A phenylalanine on one of the target's helices sits in the middle of this binding site, surrounded by leucines and a proline from the binder. The target is a HicB family protein from the Parcubacteria group, possibly a single domain of it, and the 93-residue minibinder pairs its first strand with one of the target's. All structures and outcomes here are computed, and none has been confirmed by experiment.

Target sequence: MKYKNTLNKGSVRYIIFEEDNVWYGVALEFNIVESGDNPIEVLSLLFESIEGYIETARKIKSRPMPLNQKPDKEYEDMWQRMYFV

Starting binder: LKFLIANLTFKLVKKKKDDDDDDDDDDKKKKKLLALVPDIVYSSDDLSKETKKAAEKKVKDANKQIEKADDDDEYKNSLEQILEILIQLLLNN

The predicted pose of the binder on its target:
């Protein structure tokens, strides 16, 4: 299996969306989910979580899989629907 | 319905030295800063192509500043500009 993300570089897809007056932010390859009352808060939290996740992986010299997770089906389906609308 | 889908690139960039270049002996490398380089893939539909293209150009320009950032403050300022652009797209503004 080929891994796109390494401890030194990569890319992560993310989604910001509103549902029932709650804002959500999802980082697909890390399966990170943040929520909050407004998109400013959620986007900031999501980026902080992404940065912290990578920094932790680097600190522990993690193997590649935690940075290359299969996204939960709900969010992969959401990405596909939004991308092809 | 308001949404943003996007891609974020991350990479190490070279940290500005302090005058001591012995740092790479313990981990064999100079200190490096993790940089997040957000990009826009698609946002909700009510914006014109021209508006989306303008936002993409602004994000691209800010990302060039992230790559040129000499310290953490310049990096954070550039990233904050991108966040403001993304927020404007989400709020349809």
């Amino acid at each position: 299996m080929k891994y796109k993300n390494t401890l030194n570089k990569g890319s992560v897809r993310y989604i910001i969306f509103e549902e029932d007056n709650v804002w959500y932010g999802v980082a697909l390859e890390f399966n990170i989910v943040e929520s909050g009352d407004n998109p400013i808060e959620v986007l900031s939290l999501l980026f902080e979580s992404i940065e912290g996740y990578i920094e932790t992986a680097r600190k522990i010299k993690s193997r590649p899989m935690p940075l290359n997770q299969k996204p939960d089906k709900e969010y992969e389906d959401m990405w596909q629907r939004m991308y092809f609308v | 319905l308001k949404f943003l889908i996007a891609n974020l690139t991350f990479k190490l960039v070279k940290k500005k030295k302090d005058d001591d270049d012995d740092d790479d002996d313990d981990d064999k490398k100079k200190k490096k800063l993790l940089a997040l380089v957000p990009d826009i893939v698609y946002s909700s539909d009510d914006l014109s192509k021209e508006t989306k293209k303008a936002a993409e150009k602004k994000v691209k320009d800010a990302n060039k500043q992230i790559e040129k950032a000499d310290d953490d403050d310049e990096y954070k300022n550039s990233l904050e500009q991108i966040l403001e652009i993304l927020i404007q797209l989400l709020l349809n503004n």

The first candidate changes leucine 8 to valine. Binder Leu8, in the first strand, makes a backbone hydrogen bond to target Val12 and rests against Tyr14 and Phe47. The predicted outcome is a gain of affinity. The valine keeps that bond and lies against target Val12 and Tyr14, while binder Leu36 reaches target Ile50. A compact, beta-branched side chain probably suits this strand position. This becomes the current lead.

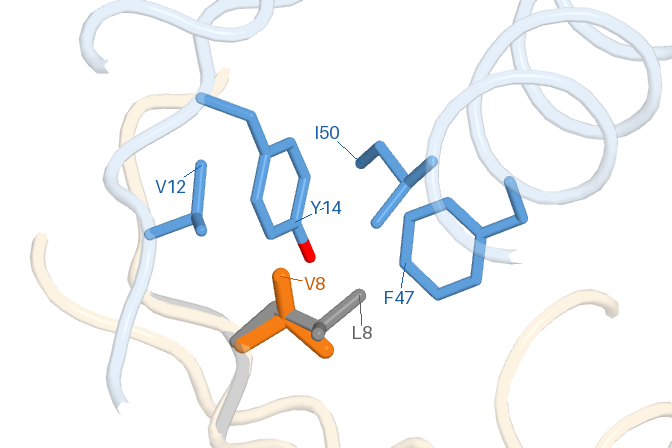
Leucine 8 to valine near target Val12, Tyr14 and Phe47, with the old side chain gray, the new one orange and target residues blue. Throughout, dashed lines are the polar contacts of just the one model drawn; the text goes by what most predictions agree on, which may be fewer bonds.

Next is proline 38 to valine, in the second strand, where the proline meets target Phe47. Under this mutation, predicted affinity goes down sharply. No reliable pose emerges, so it is only a guess that the rigid ring shapes the strand around Phe47.

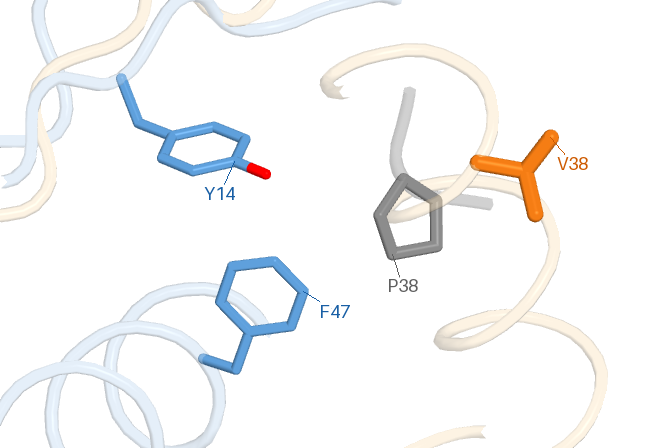
Proline 38 to valine, overlaid on the earlier pose, near target Tyr14 and Phe47.

Lysine 11 to glutamate alters a first-strand residue that only grazes target Asn8 and Lys9. With it in place, modelled binding is weaker than for the current lead. The glutamate lies against target Lys9, a seemingly favorable charge pairing, so the contacts do not explain the loss.

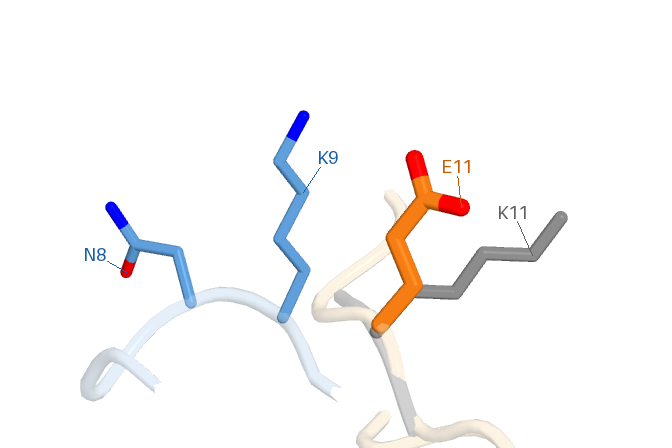
Lysine 11 to glutamate beside target Asn8 and Lys9.

Valine 8 to serine replaces the side chain resting on target Val12 and Tyr14. Predicted binding falls. The serine hydrogen-bonds to Tyr14 but loses side-chain contact with Val12, suggesting that a hydroxyl cannot make up for the missing nonpolar surface.

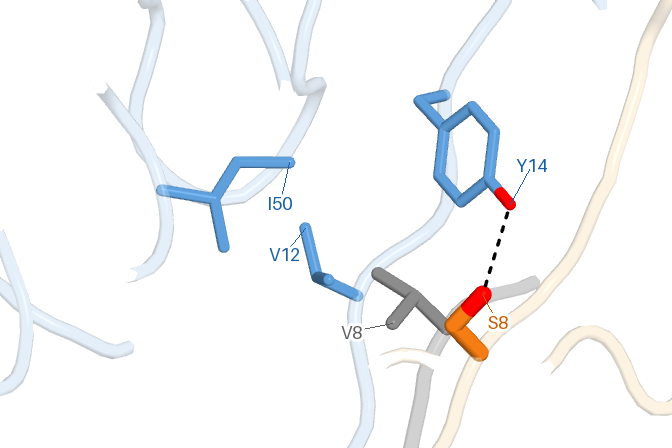
Valine 8 to serine near target Val12, Tyr14 and Ile50.

One candidate combines asparagine 7 to aspartate, phenylalanine 10 to tyrosine and leucine 36 to isoleucine. Binder Asn7 skims the target strand, Phe10 sits among target Asn5, Lys9, Gly10, Val12 and Ile54, and binder Leu36 covers target Phe47, Ile50 and Glu51. Think of this set as a large predicted downgrade to binding. The model finds no dependable arrangement, and no single mutation can be blamed.

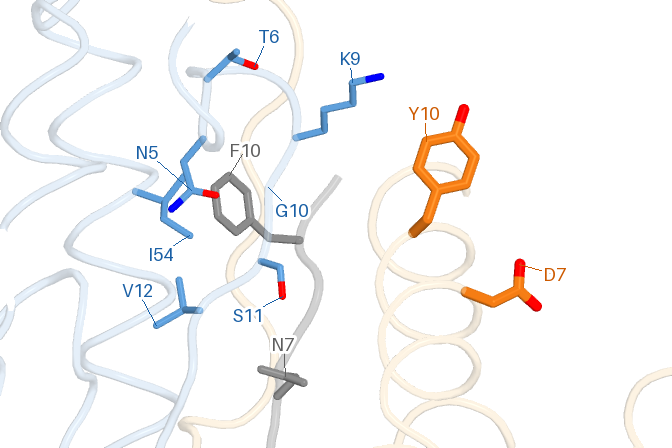
Phenylalanine 10 to tyrosine and asparagine 7 to aspartate, overlaid on the earlier pose, near target Asn5, Ser11 and Ile54.

Leucine 34 to isoleucine, leucine 36 to phenylalanine and leucine 91 to glutamate come together. The first two leucines face the target helix from Phe47 to Ile54, and the third, on the binder's second helix, touches target Pro39. The predicted outcome is a large loss of affinity. The pose is uncertain; altered shapes against the helix or the new charge could be responsible.

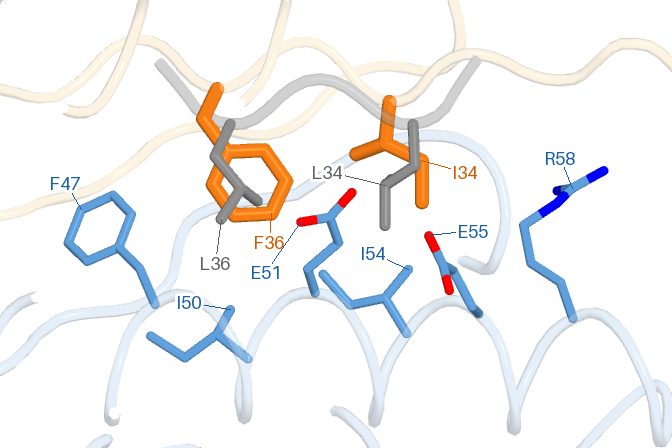
Leucine 36 to phenylalanine and leucine 34 to isoleucine near target Phe47, Glu51 and Ile54.

Tyrosine 42 to tryptophan enlarges a second-strand residue that brushes target Met82 and Val85. Under this mutation, computed affinity goes down. The tryptophan only skims target Met82 and Tyr83, so the bigger ring may not fit closely here.

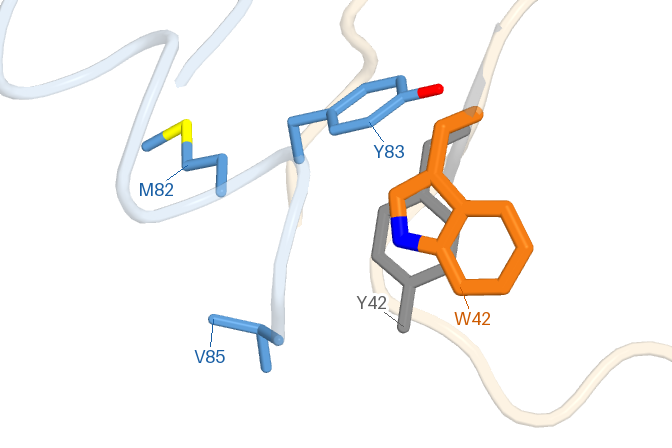
Tyrosine 42 to tryptophan near target Met82, Tyr83 and Val85.

Tyrosine 42 to histidine puts a smaller ring at the same loose contact. With it in place, predicted binding is stronger than for the current lead. The histidine settles against target Tyr83, and binder Leu34 and Leu90 pick up target Glu55 and Trp23, respectively. A small polar ring appears to fit more snugly, and it is carried forward.

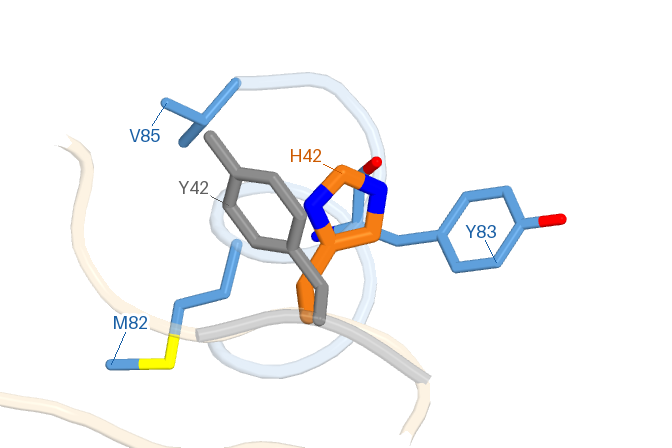
Tyrosine 42 to histidine near target Met82, Tyr83 and Val85.

Phenylalanine 10 to tyrosine now comes alone, adding a hydroxyl to the ring between the target's N-terminal loop and Ile54. Modelled binding falls. The tyrosine adds hydrogen bonds to the backbone of target Thr6 and Lys9, while binder Leu90 loses target Pro39. The local contacts do not account for the decline.

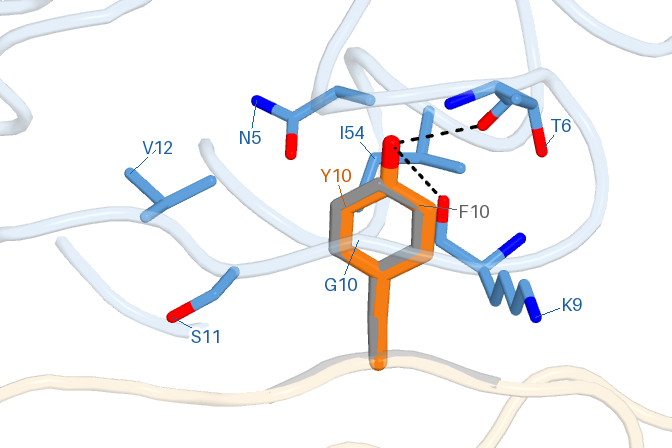
Phenylalanine 10 to tyrosine near target Thr6, Lys9 and Ile54.

Leucine 91 to methionine changes a helix residue lying on target Pro39. This amounts to a predicted downgrade to binding. The methionine holds no lasting contact with the target, perhaps because its flexible chain settles less readily on the proline ring.

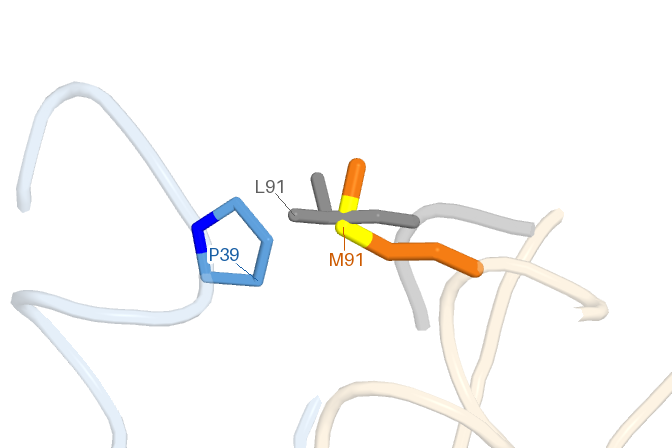
Leucine 91 to methionine near target Pro39.

Phenylalanine 3 to glycine removes a first-strand ring from target Phe17 and Met82. The predicted outcome is a loss of affinity. Glycine hardly reaches either residue, and binder Lys2 and Leu90 both leave target Trp23. The ring likely anchors this end of the strand.

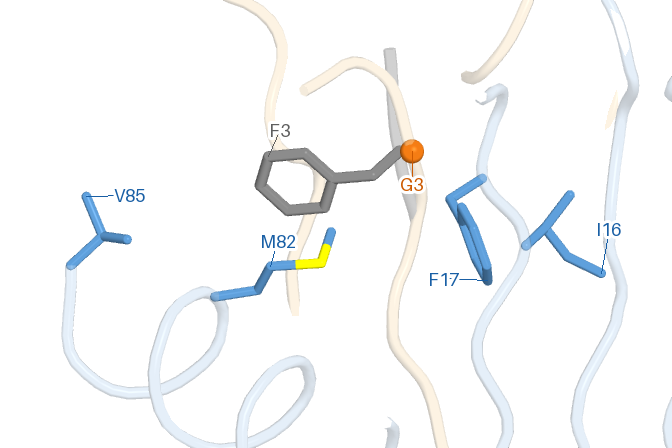
Phenylalanine 3 to glycine near target Phe17 and Met82.

Histidine 42 to isoleucine swaps the ring against target Tyr83 for a branched aliphatic group. Under this mutation, expected affinity goes down. Isoleucine still meets Tyr83, but contacts with target Glu55 and Pro39 disappear elsewhere. Touching Tyr83 is apparently not enough, and histidine's shape or polarity may matter.

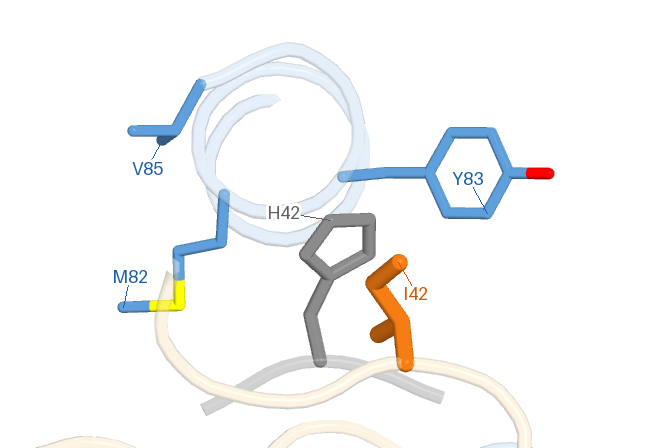
Histidine 42 to isoleucine near target Met82, Tyr83 and Val85.

Lysine 11 to methionine, leucine 12 to phenylalanine and aspartate 39 to isoleucine make up the next candidate. Binder Leu12 rests on target Asn8 and Arg58, whereas the lysine only grazes target Asn8 and Lys9, and the aspartate target Tyr14. Modelled binding is weaker than for the current lead. Positions 11 and 12 keep the same partners and the isoleucine finds none, so the added hydrophobic surface seems to go unused.

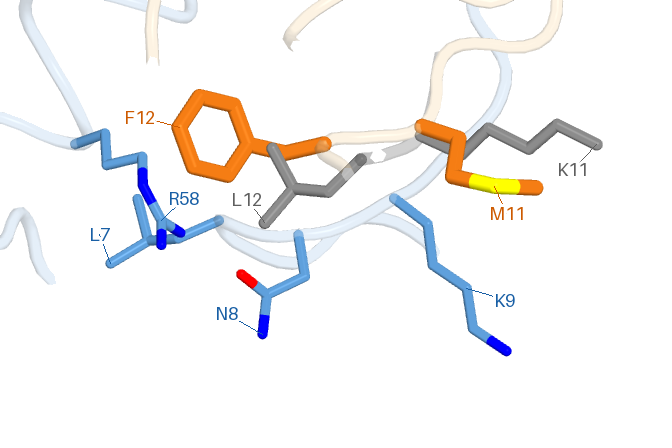
Leucine 12 to phenylalanine and lysine 11 to methionine near target Asn8, Lys9 and Arg58.

Another candidate joins leucine 36 to arginine, leucine 79 to methionine and leucine 83 to threonine. Binder Leu36 touches target Ile50 and Glu51, and the other two, on the second helix, touch target Phe47. Predicted binding falls steeply. The methionine keeps Phe47, but the arginine has no stable partner, the threonine shifts to target Leu43, and binder Pro38 leaves Phe47. Polar groups plausibly disrupt this hydrophobic patch, though the effects cannot be separated.

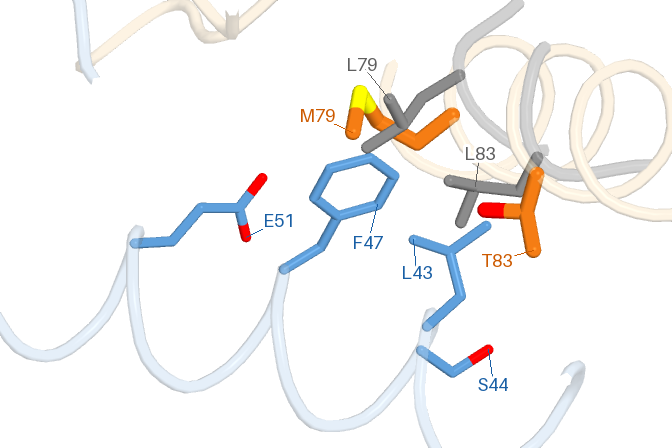
Leucine 83 to threonine and leucine 79 to methionine near target Leu43 and Phe47.

Leucine 12 to phenylalanine, by itself, enlarges the side chain on target Asn8 and Arg58. Count it as a predicted downgrade to binding. The ring also reaches target Ile54, but binder His42 loses target Tyr83 and binder Leu90 loses target Trp23 and Pro39. Extra bulk here may shift the binder at the expense of distant contacts.

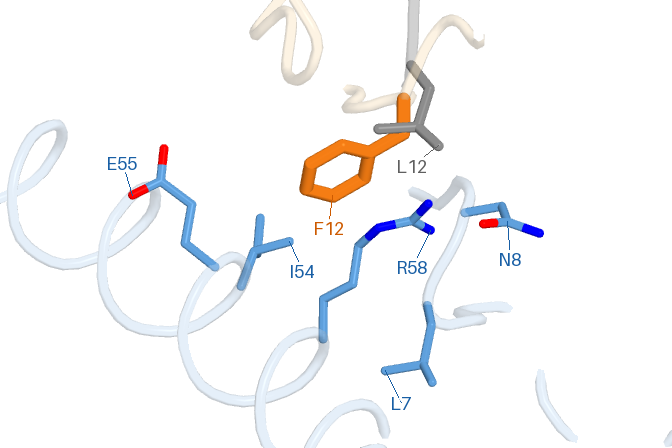
Leucine 12 to phenylalanine near target Asn8, Ile54 and Arg58.

Leucine 83 to valine shortens a helix residue touching target Phe47. The predicted outcome is essentially no change in affinity. Valine contacts target Ile40, Leu43 and Phe47, while gains and losses elsewhere appear to cancel. A smaller nonpolar group seems tolerated, and the current lead stays.

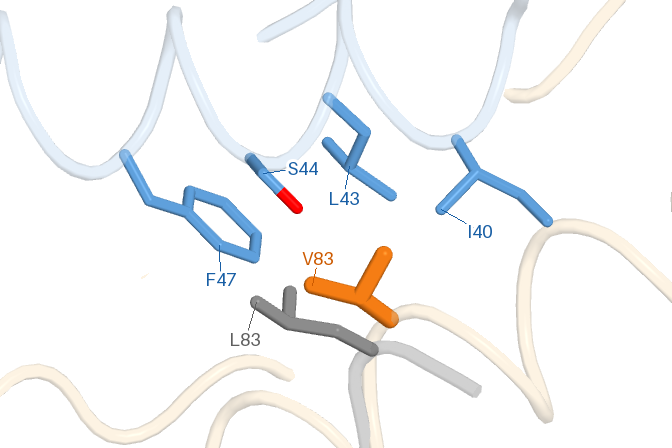
Leucine 83 to valine near target Ile40, Leu43 and Phe47.

Valine 8 to leucine is paired with leucine 12 to glutamate and serine 78 to isoleucine. In the current lead, the valine touches target Val12, Tyr14 and Phe47, the leucine target Asn8 and Arg58, and the serine nothing consistently. Under these mutations, computed affinity goes down. Binder Leu8 reaches target Ile50 as binder Leu36 loses it, the glutamate forms a salt bridge with Arg58, and the isoleucine stays clear. Undoing the earlier valine mutation may contribute to the loss.

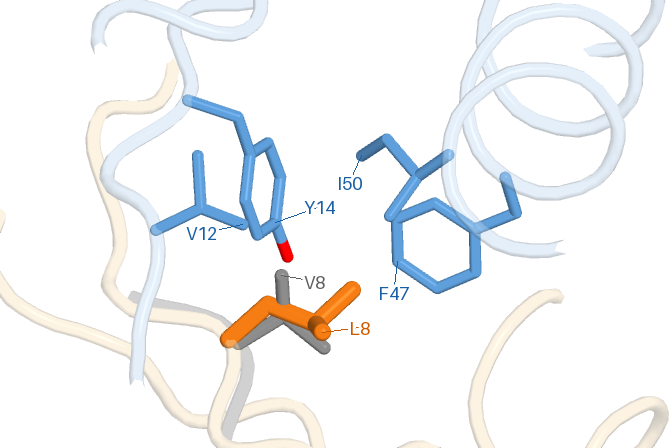
Valine 8 to leucine near target Tyr14, Phe47 and Ile50.

Isoleucine 5 to leucine comes with phenylalanine 10 to tyrosine and leucine 86 to methionine. Binder Ile5 sits among target Ile15, Trp79, Met82 and Tyr83, binder Phe10 lies by the target's N-terminal loop, and binder Leu86 touches target Leu43. With these in place, predicted binding is stronger than for the current lead. The new leucine keeps the same partners, the tyrosine hydrogen-bonds to the backbone of target Thr6, and the methionine reaches target Tyr14. Tyrosine alone was unfavorable, so the gain presumably comes from the other mutations or the combination. All three are kept.

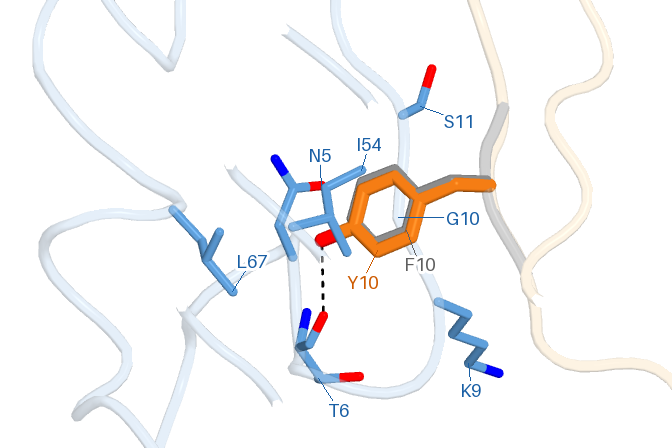
Phenylalanine 10 to tyrosine near target Asn5, Thr6 and Ile54.

This last candidate is the best overall, with binder Leu5, Val8, Tyr10, His42 and Met86 differing from the start. Its interface is modelled with confidence, and its predicted binding is far stronger than the starting design's.

Final binder: LKFLLANVTYKLVKKKKDDDDDDDDDDKKKKKLLALVPDIVHSSDDLSKETKKAAEKKVKDANKQIEKADDDDEYKNSLEQILEIMIQLLLNN

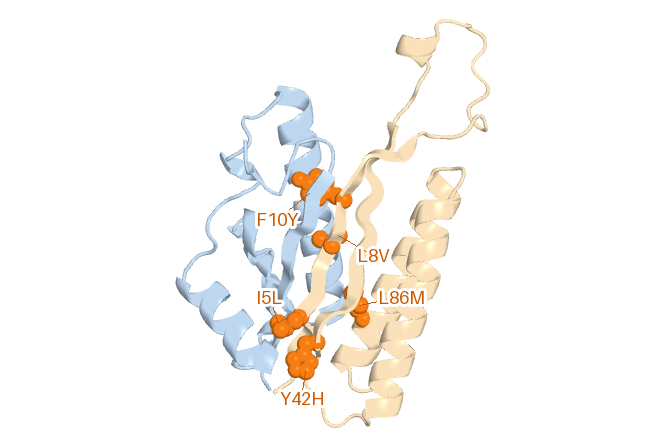
The final complex, with the target pale blue, the binder pale orange and side chains that differ from the start as orange spheres.

The predictions favor a first strand that pairs with the target backbone from Asn8 to Glu18. Along it, the binder does best with a phenylalanine at 3 against target Phe17 and Met82, an aliphatic group at 5 by target Trp79, a compact valine at 8, an aromatic ring at 10 and leucine at 12. They also favor nonpolar cover for target Phe47 and its helix from binder Leu34, Leu36, Pro38 and a leucine or valine at 83, with binder Leu90 and Leu91 on target Pro39. Histidine is preferred at binder position 42, where it meets target Tyr83 and, in the final model, hydrogen-bonds to the backbone of target Met82 and Val85.

The same predictions argue against replacing binder Pro38 with valine, stripping the ring from position 3, adding bulk at 12 or 42, or putting polar groups around target Phe47. An added hydrogen bond or salt bridge does not by itself promise better predicted binding.